Student: The target is a SpoIIAA-like protein from Pseudomonadota: MIAILPAPPHLAAFRFDGLLSGEDFDVCVGEVERRLATQPRINLFCDMTRHGGITLDALAKDMRYAFGHFGELGRYARCAIVTDRPWIAAIAGVEDAMLSHTEMRCFAPAQREAAMAWAREVPSGPR

The starting minibinder is: MDNEDEEEFLKLLSAGAEAFRIAIESKGDGLEDISDEEAEKFLDKFAEEAIESFEKYLEKKRKQ

All structures and binding effects we discuss are computed, not measured.

For the first step, does Ala23Met in the binder favour or disfavour binding?

Tutor: It favours predicted binding and becomes the reference, the design we build on. Alanine touches only target Trp87, while methionine also reaches Leu59 and Ile91, probably filling hydrophobic space between them.

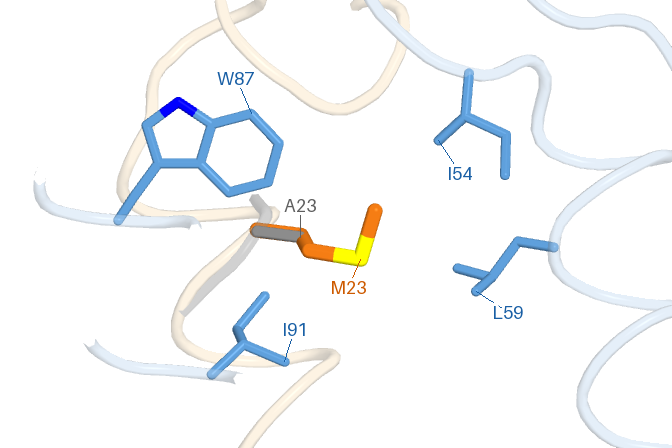
Ala23Met near target Leu59, Trp87 and Ile91, with the old side chain gray, the new one orange and target residues blue. Here and below, any dashes link polar atoms that lie close in one sampled model; some don't hold up in repeat predictions, and the text doesn't count them.

Student: Would dropping Ala19Ser mean missing a better binder?

Tutor: No, predicted binding declines sharply. Alanine rests against target Ile91, and the serine variant has no reliable placement. A hydroxyl may be costly to bury there.

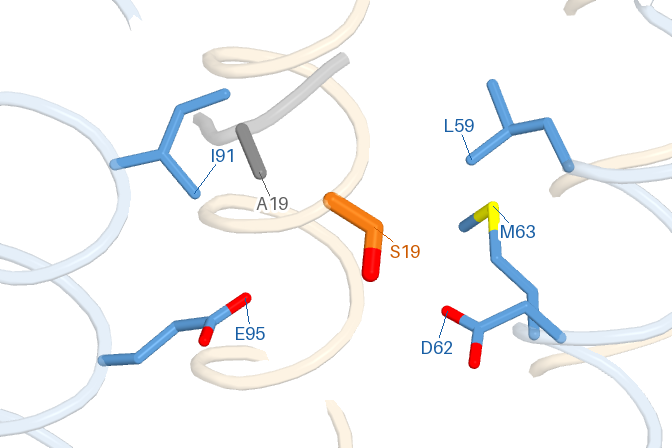
Ala19Ser laid onto the reference pose, near target Met63, Ile91 and Glu95.

Student: Could Glu18Arg/Asp29Glu give a tighter hold?

Tutor: No, the modelled hold stays similar, so the reference stands. Arginine touches target Val94, as glutamate did. Binder Glu29 keeps the hydrogen bond to target Trp87 but loses the salt bridge to Arg85.

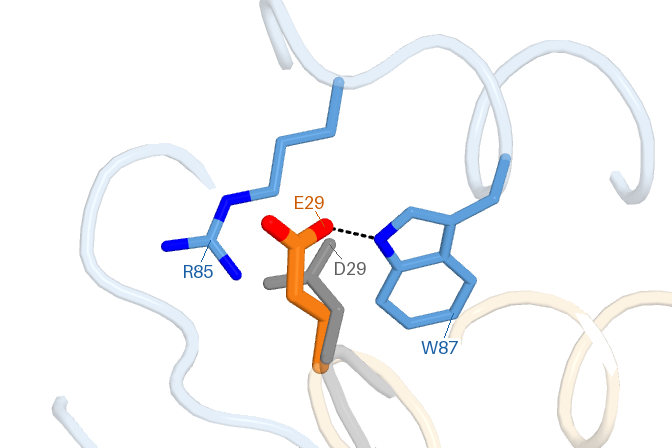
Asp29Glu beside target Arg85 and Trp87.

Student: Comment on how Gly28Val/Phe46Met affects binding.

Tutor: The pair strongly favours predicted binding, and both changes join the reference. Valine meets target Gly53 and Trp87, where glycine had no steady contact. Methionine keeps target Met63 and adds Ala60. Binder Asp29 gives up its Arg85 salt bridge and Trp87 hydrogen bond, and replaces binder Gly30 in bonding to the backbone of target Ile54. This step cannot divide the credit.

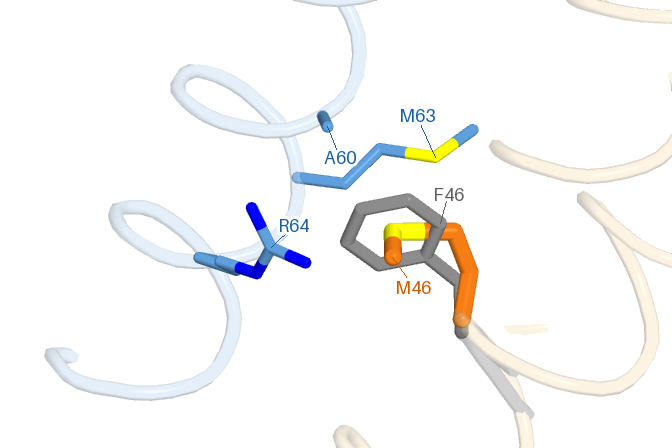
Phe46Met beside target Ala60, Met63 and Arg64.

Student: If I drop Phe20Ser/Val28Gln, do I miss an improvement?

Tutor: No, computed binding is far weaker. Phenylalanine lies against target Leu56 and Leu59, whereas serine only grazes the surface. Glutamine adds a hydrogen bond to target His51, but lost hydrophobic packing may outweigh it.

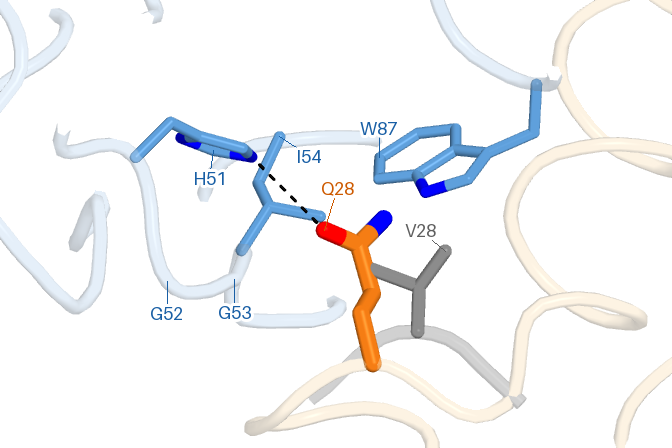
Val28Gln near target His51, Gly53 and Trp87.

Student: Might Gly16Lys/Glu18Ile tighten the hold?

Tutor: Yes, the predicted hold is tighter, making this the reference. Glycine hardly reached target Met63; lysine lies against it and forms salt bridges with Asp62 and Glu95. Isoleucine keeps the contact with target Val94. Charge pairing is a plausible cause, though neither change is isolated.

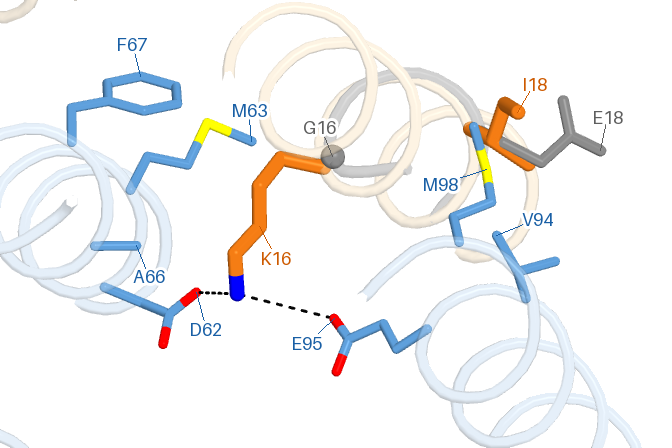
Gly16Lys/Glu18Ile with target Asp62, Met63, Val94 and Glu95.

Student: Does Val28Met/Glu49Tyr favour binding or disfavour it?

Tutor: It disfavours predicted binding. Methionine adds target His51 and Ile54, but binder Met23 loses target Trp87. Tyrosine replaces a salt bridge to target Arg64 with packing against Arg64 and Phe67. The gains apparently fail to repay the losses.

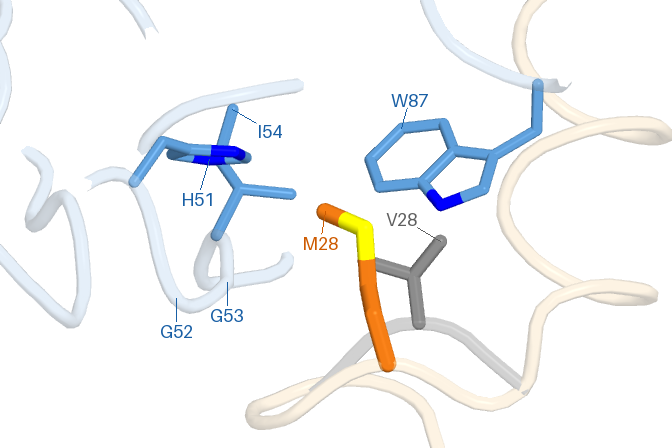
Val28Met among target His51, Gly53, Ile54 and Trp87.

Student: Would leaving out Glu8Lys/Ala15Pro cost me a better binder?

Tutor: No, expected binding falls steeply. Glutamate touched target Phe70 and hydrogen-bonded to Ser100, and alanine touched target Met98. Neither replacement makes steady contact, and proline may also distort the binder's first helix.

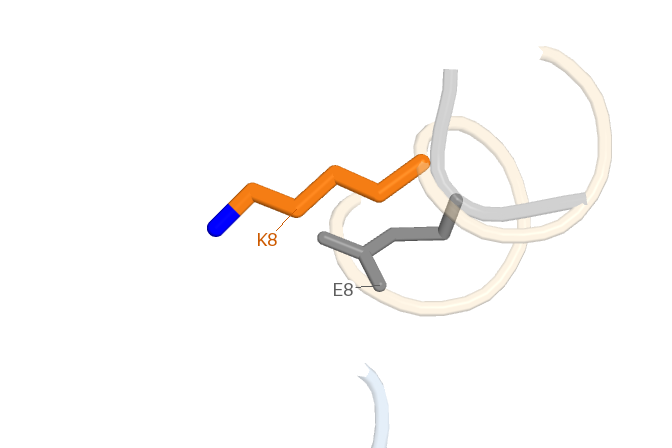
Glu8Lys, with the old binder laid onto the new pose and no target residue close enough to draw.

Student: Could Phe42Lys strengthen the grip?

Tutor: No, the modelled grip is much looser. From the second helix, phenylalanine spans target Leu56, Leu59, Ala60 and Met63. Lysine retains only Leu56, and its charge probably suits this nonpolar patch poorly.

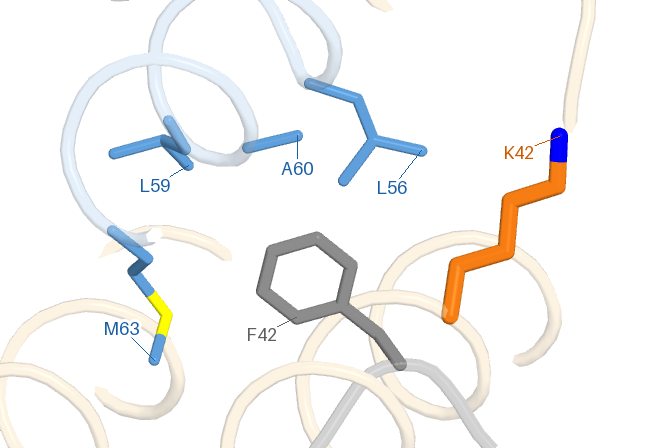
Phe42Lys with target Leu56, Leu59, Ala60 and Met63.

Student: What does Lys16Tyr/Met46Phe do for binding?

Tutor: It disfavours computed binding. Tyrosine hydrogen-bonds to target Asp62 and touches Ala66 and Phe67, but both salt bridges vanish. Phenylalanine trades target Ala60 for Phe67. The lost charge may matter, though either change could contribute.

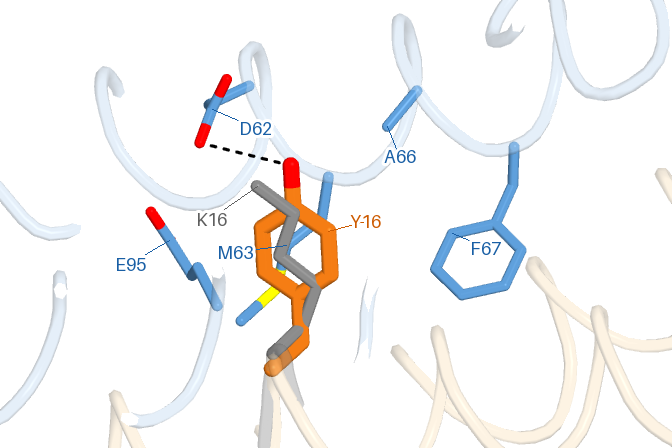
Lys16Tyr near target Asp62, Ala66, Phe67 and Glu95.

Student: Suppose I drop Val28Trp/Ala50Leu. Am I missing a better binder?

Tutor: No, predicted binding declines greatly. Tryptophan adds target His51 and Ile54, and leucine adds target Met63. However, binder Leu12 loses target Ala66 and Leu73, and binder Ile22 loses target Ala90, suggesting that the added bulk unseats the first helix.

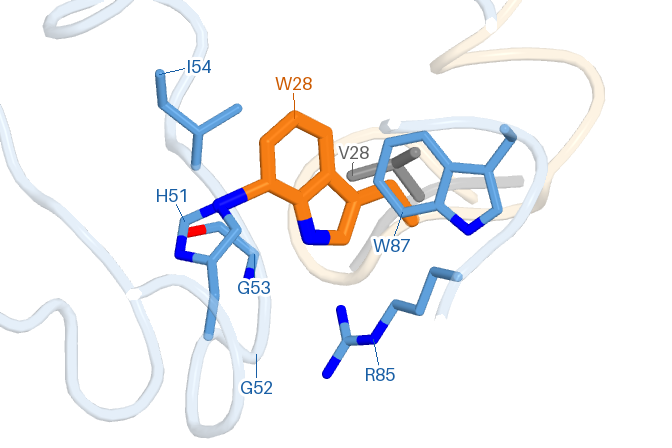
Val28Trp near target His51, Gly53, Ile54 and Trp87.

Student: Could Phe42Met give a firmer hold?

Tutor: No, the expected hold is looser. Methionine keeps only target Leu56. It costs less than lysine, perhaps because it is nonpolar, but the ring's breadth seems to matter too.

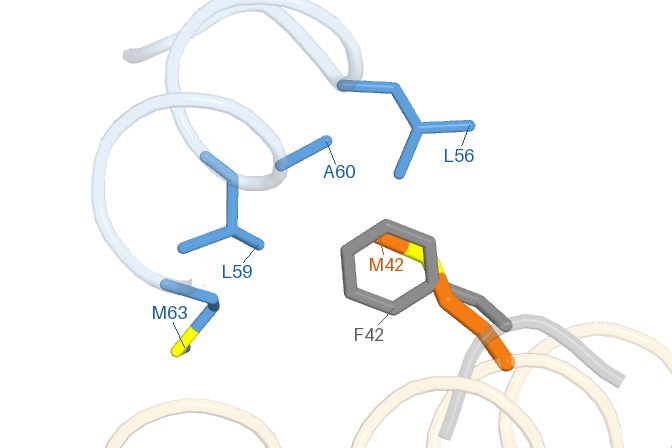
Phe42Met with target Leu56, Leu59, Ala60 and Met63.

Student: Is Ile18Pro/Val28Thr favourable or unfavourable?

Tutor: Strongly unfavourable in the prediction. No dependable binding arrangement emerges, so contacts cannot explain it. Proline may disrupt the helix facing target Val94, while threonine adds polarity where valine met target Trp87.

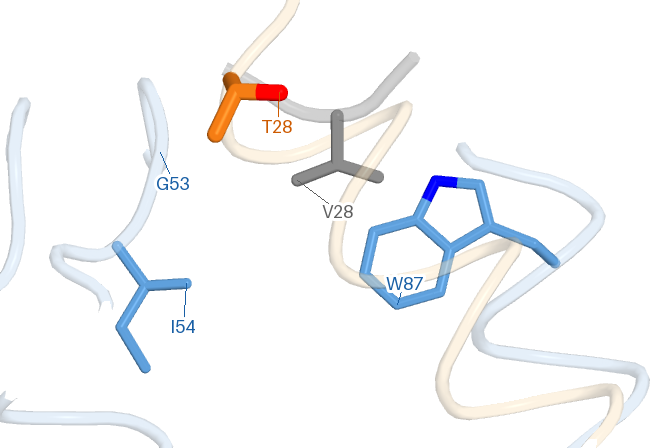
Val28Thr with target Gly53, Ile54 and Trp87.

Student: Would skipping Val28Gly mean overlooking a gain?

Tutor: No, computed binding declines. Packing against target Gly53 and Trp87 disappears. Binder Asp29 returns to target Arg85 and Trp87, losing its backbone bond with Ile54. This reversal isolates valine and supports its share in the earlier gain.

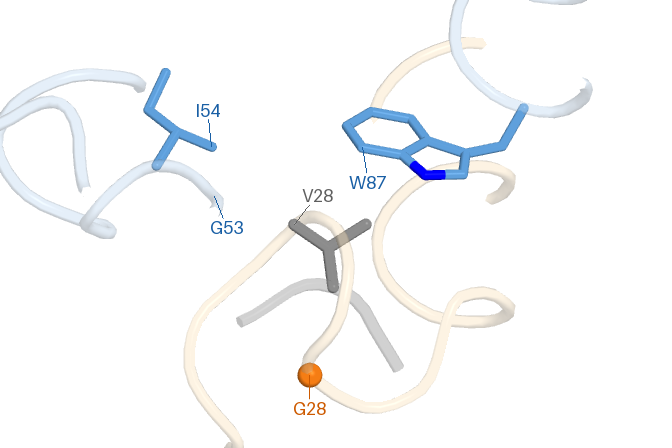
Val28Gly beside target Gly53, Ile54 and Trp87.

Student: Might Ala15Glu/Leu31Tyr hold the target more tightly?

Tutor: No, the predicted hold loosens. Glutamate sits near target Glu95, probably repelling it, and binder Lys16 loses its salt bridge there. Tyrosine hydrogen-bonds to the backbone of target Ile54, while binder Asp29 loses its own bond to that residue.

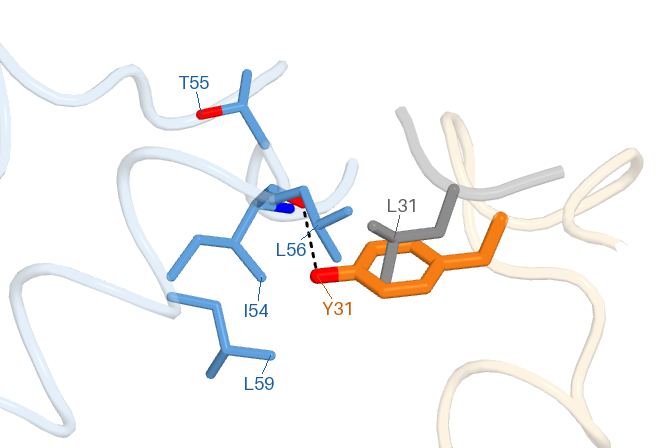
Leu31Tyr near target Ile54, Leu56 and Leu59.

Student: Does Leu31Phe help or hinder binding?

Tutor: It hinders modelled binding. Both side chains touch target Ile54, Leu56 and Leu59, so the contacts don't explain the decline. Leucine's shape may simply fit better.

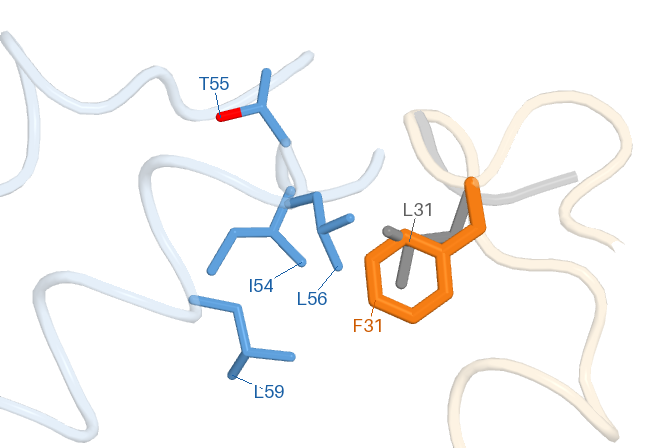
Leu31Phe near target Ile54, Leu56 and Leu59.

Student: If Phe9Val leaves the panel, does a better binder go with it?

Tutor: No, predicted binding weakens. Phenylalanine touches target Phe67 and Phe70, while valine reaches only Phe70. It seems too short to span the aromatic pair.

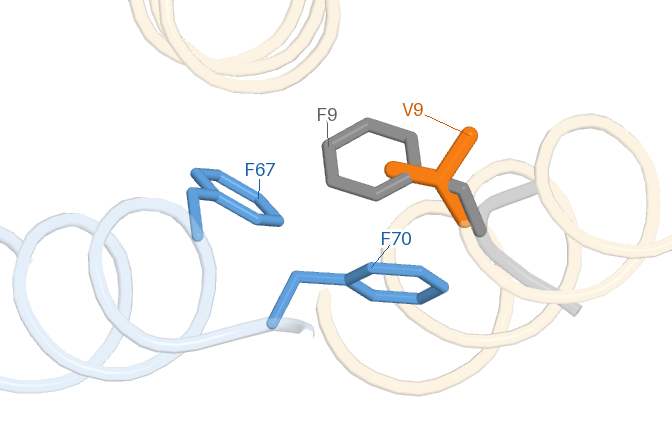
Phe9Val beside target Phe67 and Phe70.

Student: Could Phe9Glu/Phe42Leu tighten the grip?

Tutor: No, the computed grip is far looser, with no trustworthy placement. Two rings that covered hydrophobic target patches are gone, and one becomes a charge. That is a likely cause, but the changes cannot be weighed separately.

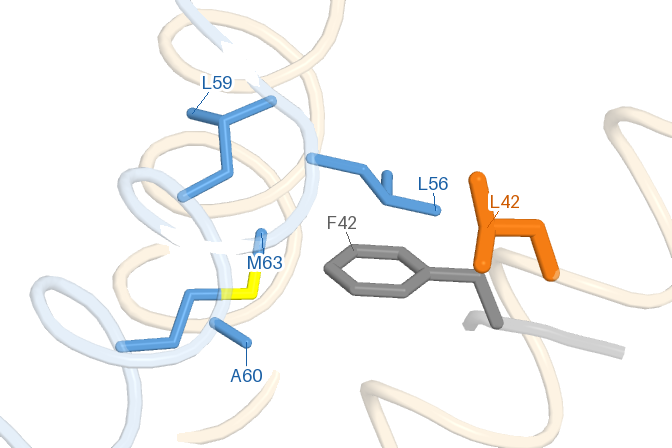
Phe42Leu laid onto the reference pose, with target Leu56, Leu59, Ala60 and Met63.

Student: Comment on whether Ala50Leu alone favours binding.

Tutor: It disfavours predicted binding. Leucine keeps target Phe67 and adds Met63, but binder Leu12 loses target Leu73 and Leu99, possibly through crowding. The decline is smaller than with Val28Trp/Ala50Leu, suggesting that tryptophan carries its own cost.

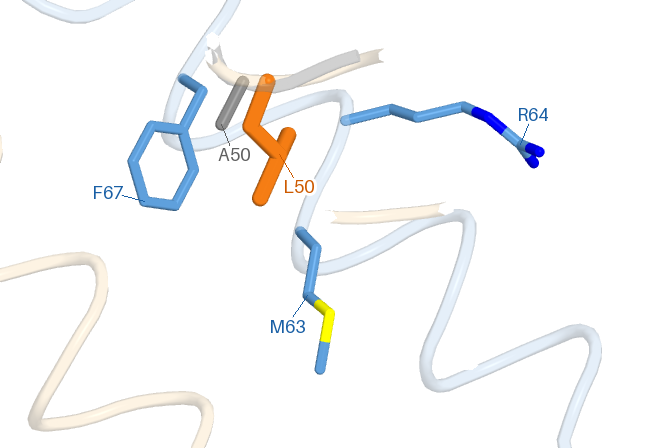
Ala50Leu near target Met63, Arg64 and Phe67.

Student: Which design is best overall?

Tutor: The one carrying Gly16Lys/Glu18Ile/Ala23Met/Gly28Val/Phe46Met, predicted to bind far better than the start, with a confidently modelled interface: MDNEDEEEFLKLLSAKAIAFRIMIESKVDGLEDISDEEAEKFLDKMAEEAIESFEKYLEKKRKQ

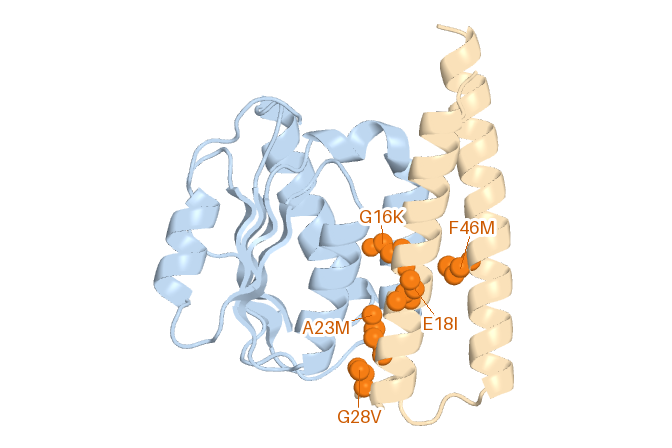
The final complex, with the target pale blue, the binder pale orange and side chains that differ from the start as orange spheres.

Student: So what does this target want from a binder?

Tutor: The predictions favour closely fitted hydrophobic side chains. Binder Phe9 spans target Phe67 and Phe70, binder Phe42 covers the patch from target Leu56 to Met63, and binder Met23 reaches target Leu59, Trp87 and Ile91. In the binder's loop, they favour compact Val28 and aliphatic Leu31, while positions 19 and 50 do better with alanine than with the replacements tried.

They also favour binder Lys16 between target Asp62 and Glu95, along with nonpolar binder Ile18 and Met46, although that evidence comes only from paired changes.

They argue against removing the rings at binder positions 9 and 42, adding polarity at 19, or adding bulk at 28, 31 and 50. Less directly, they discourage proline in the first helix, losing the ring at 20, and placing negative charge beside target Glu95.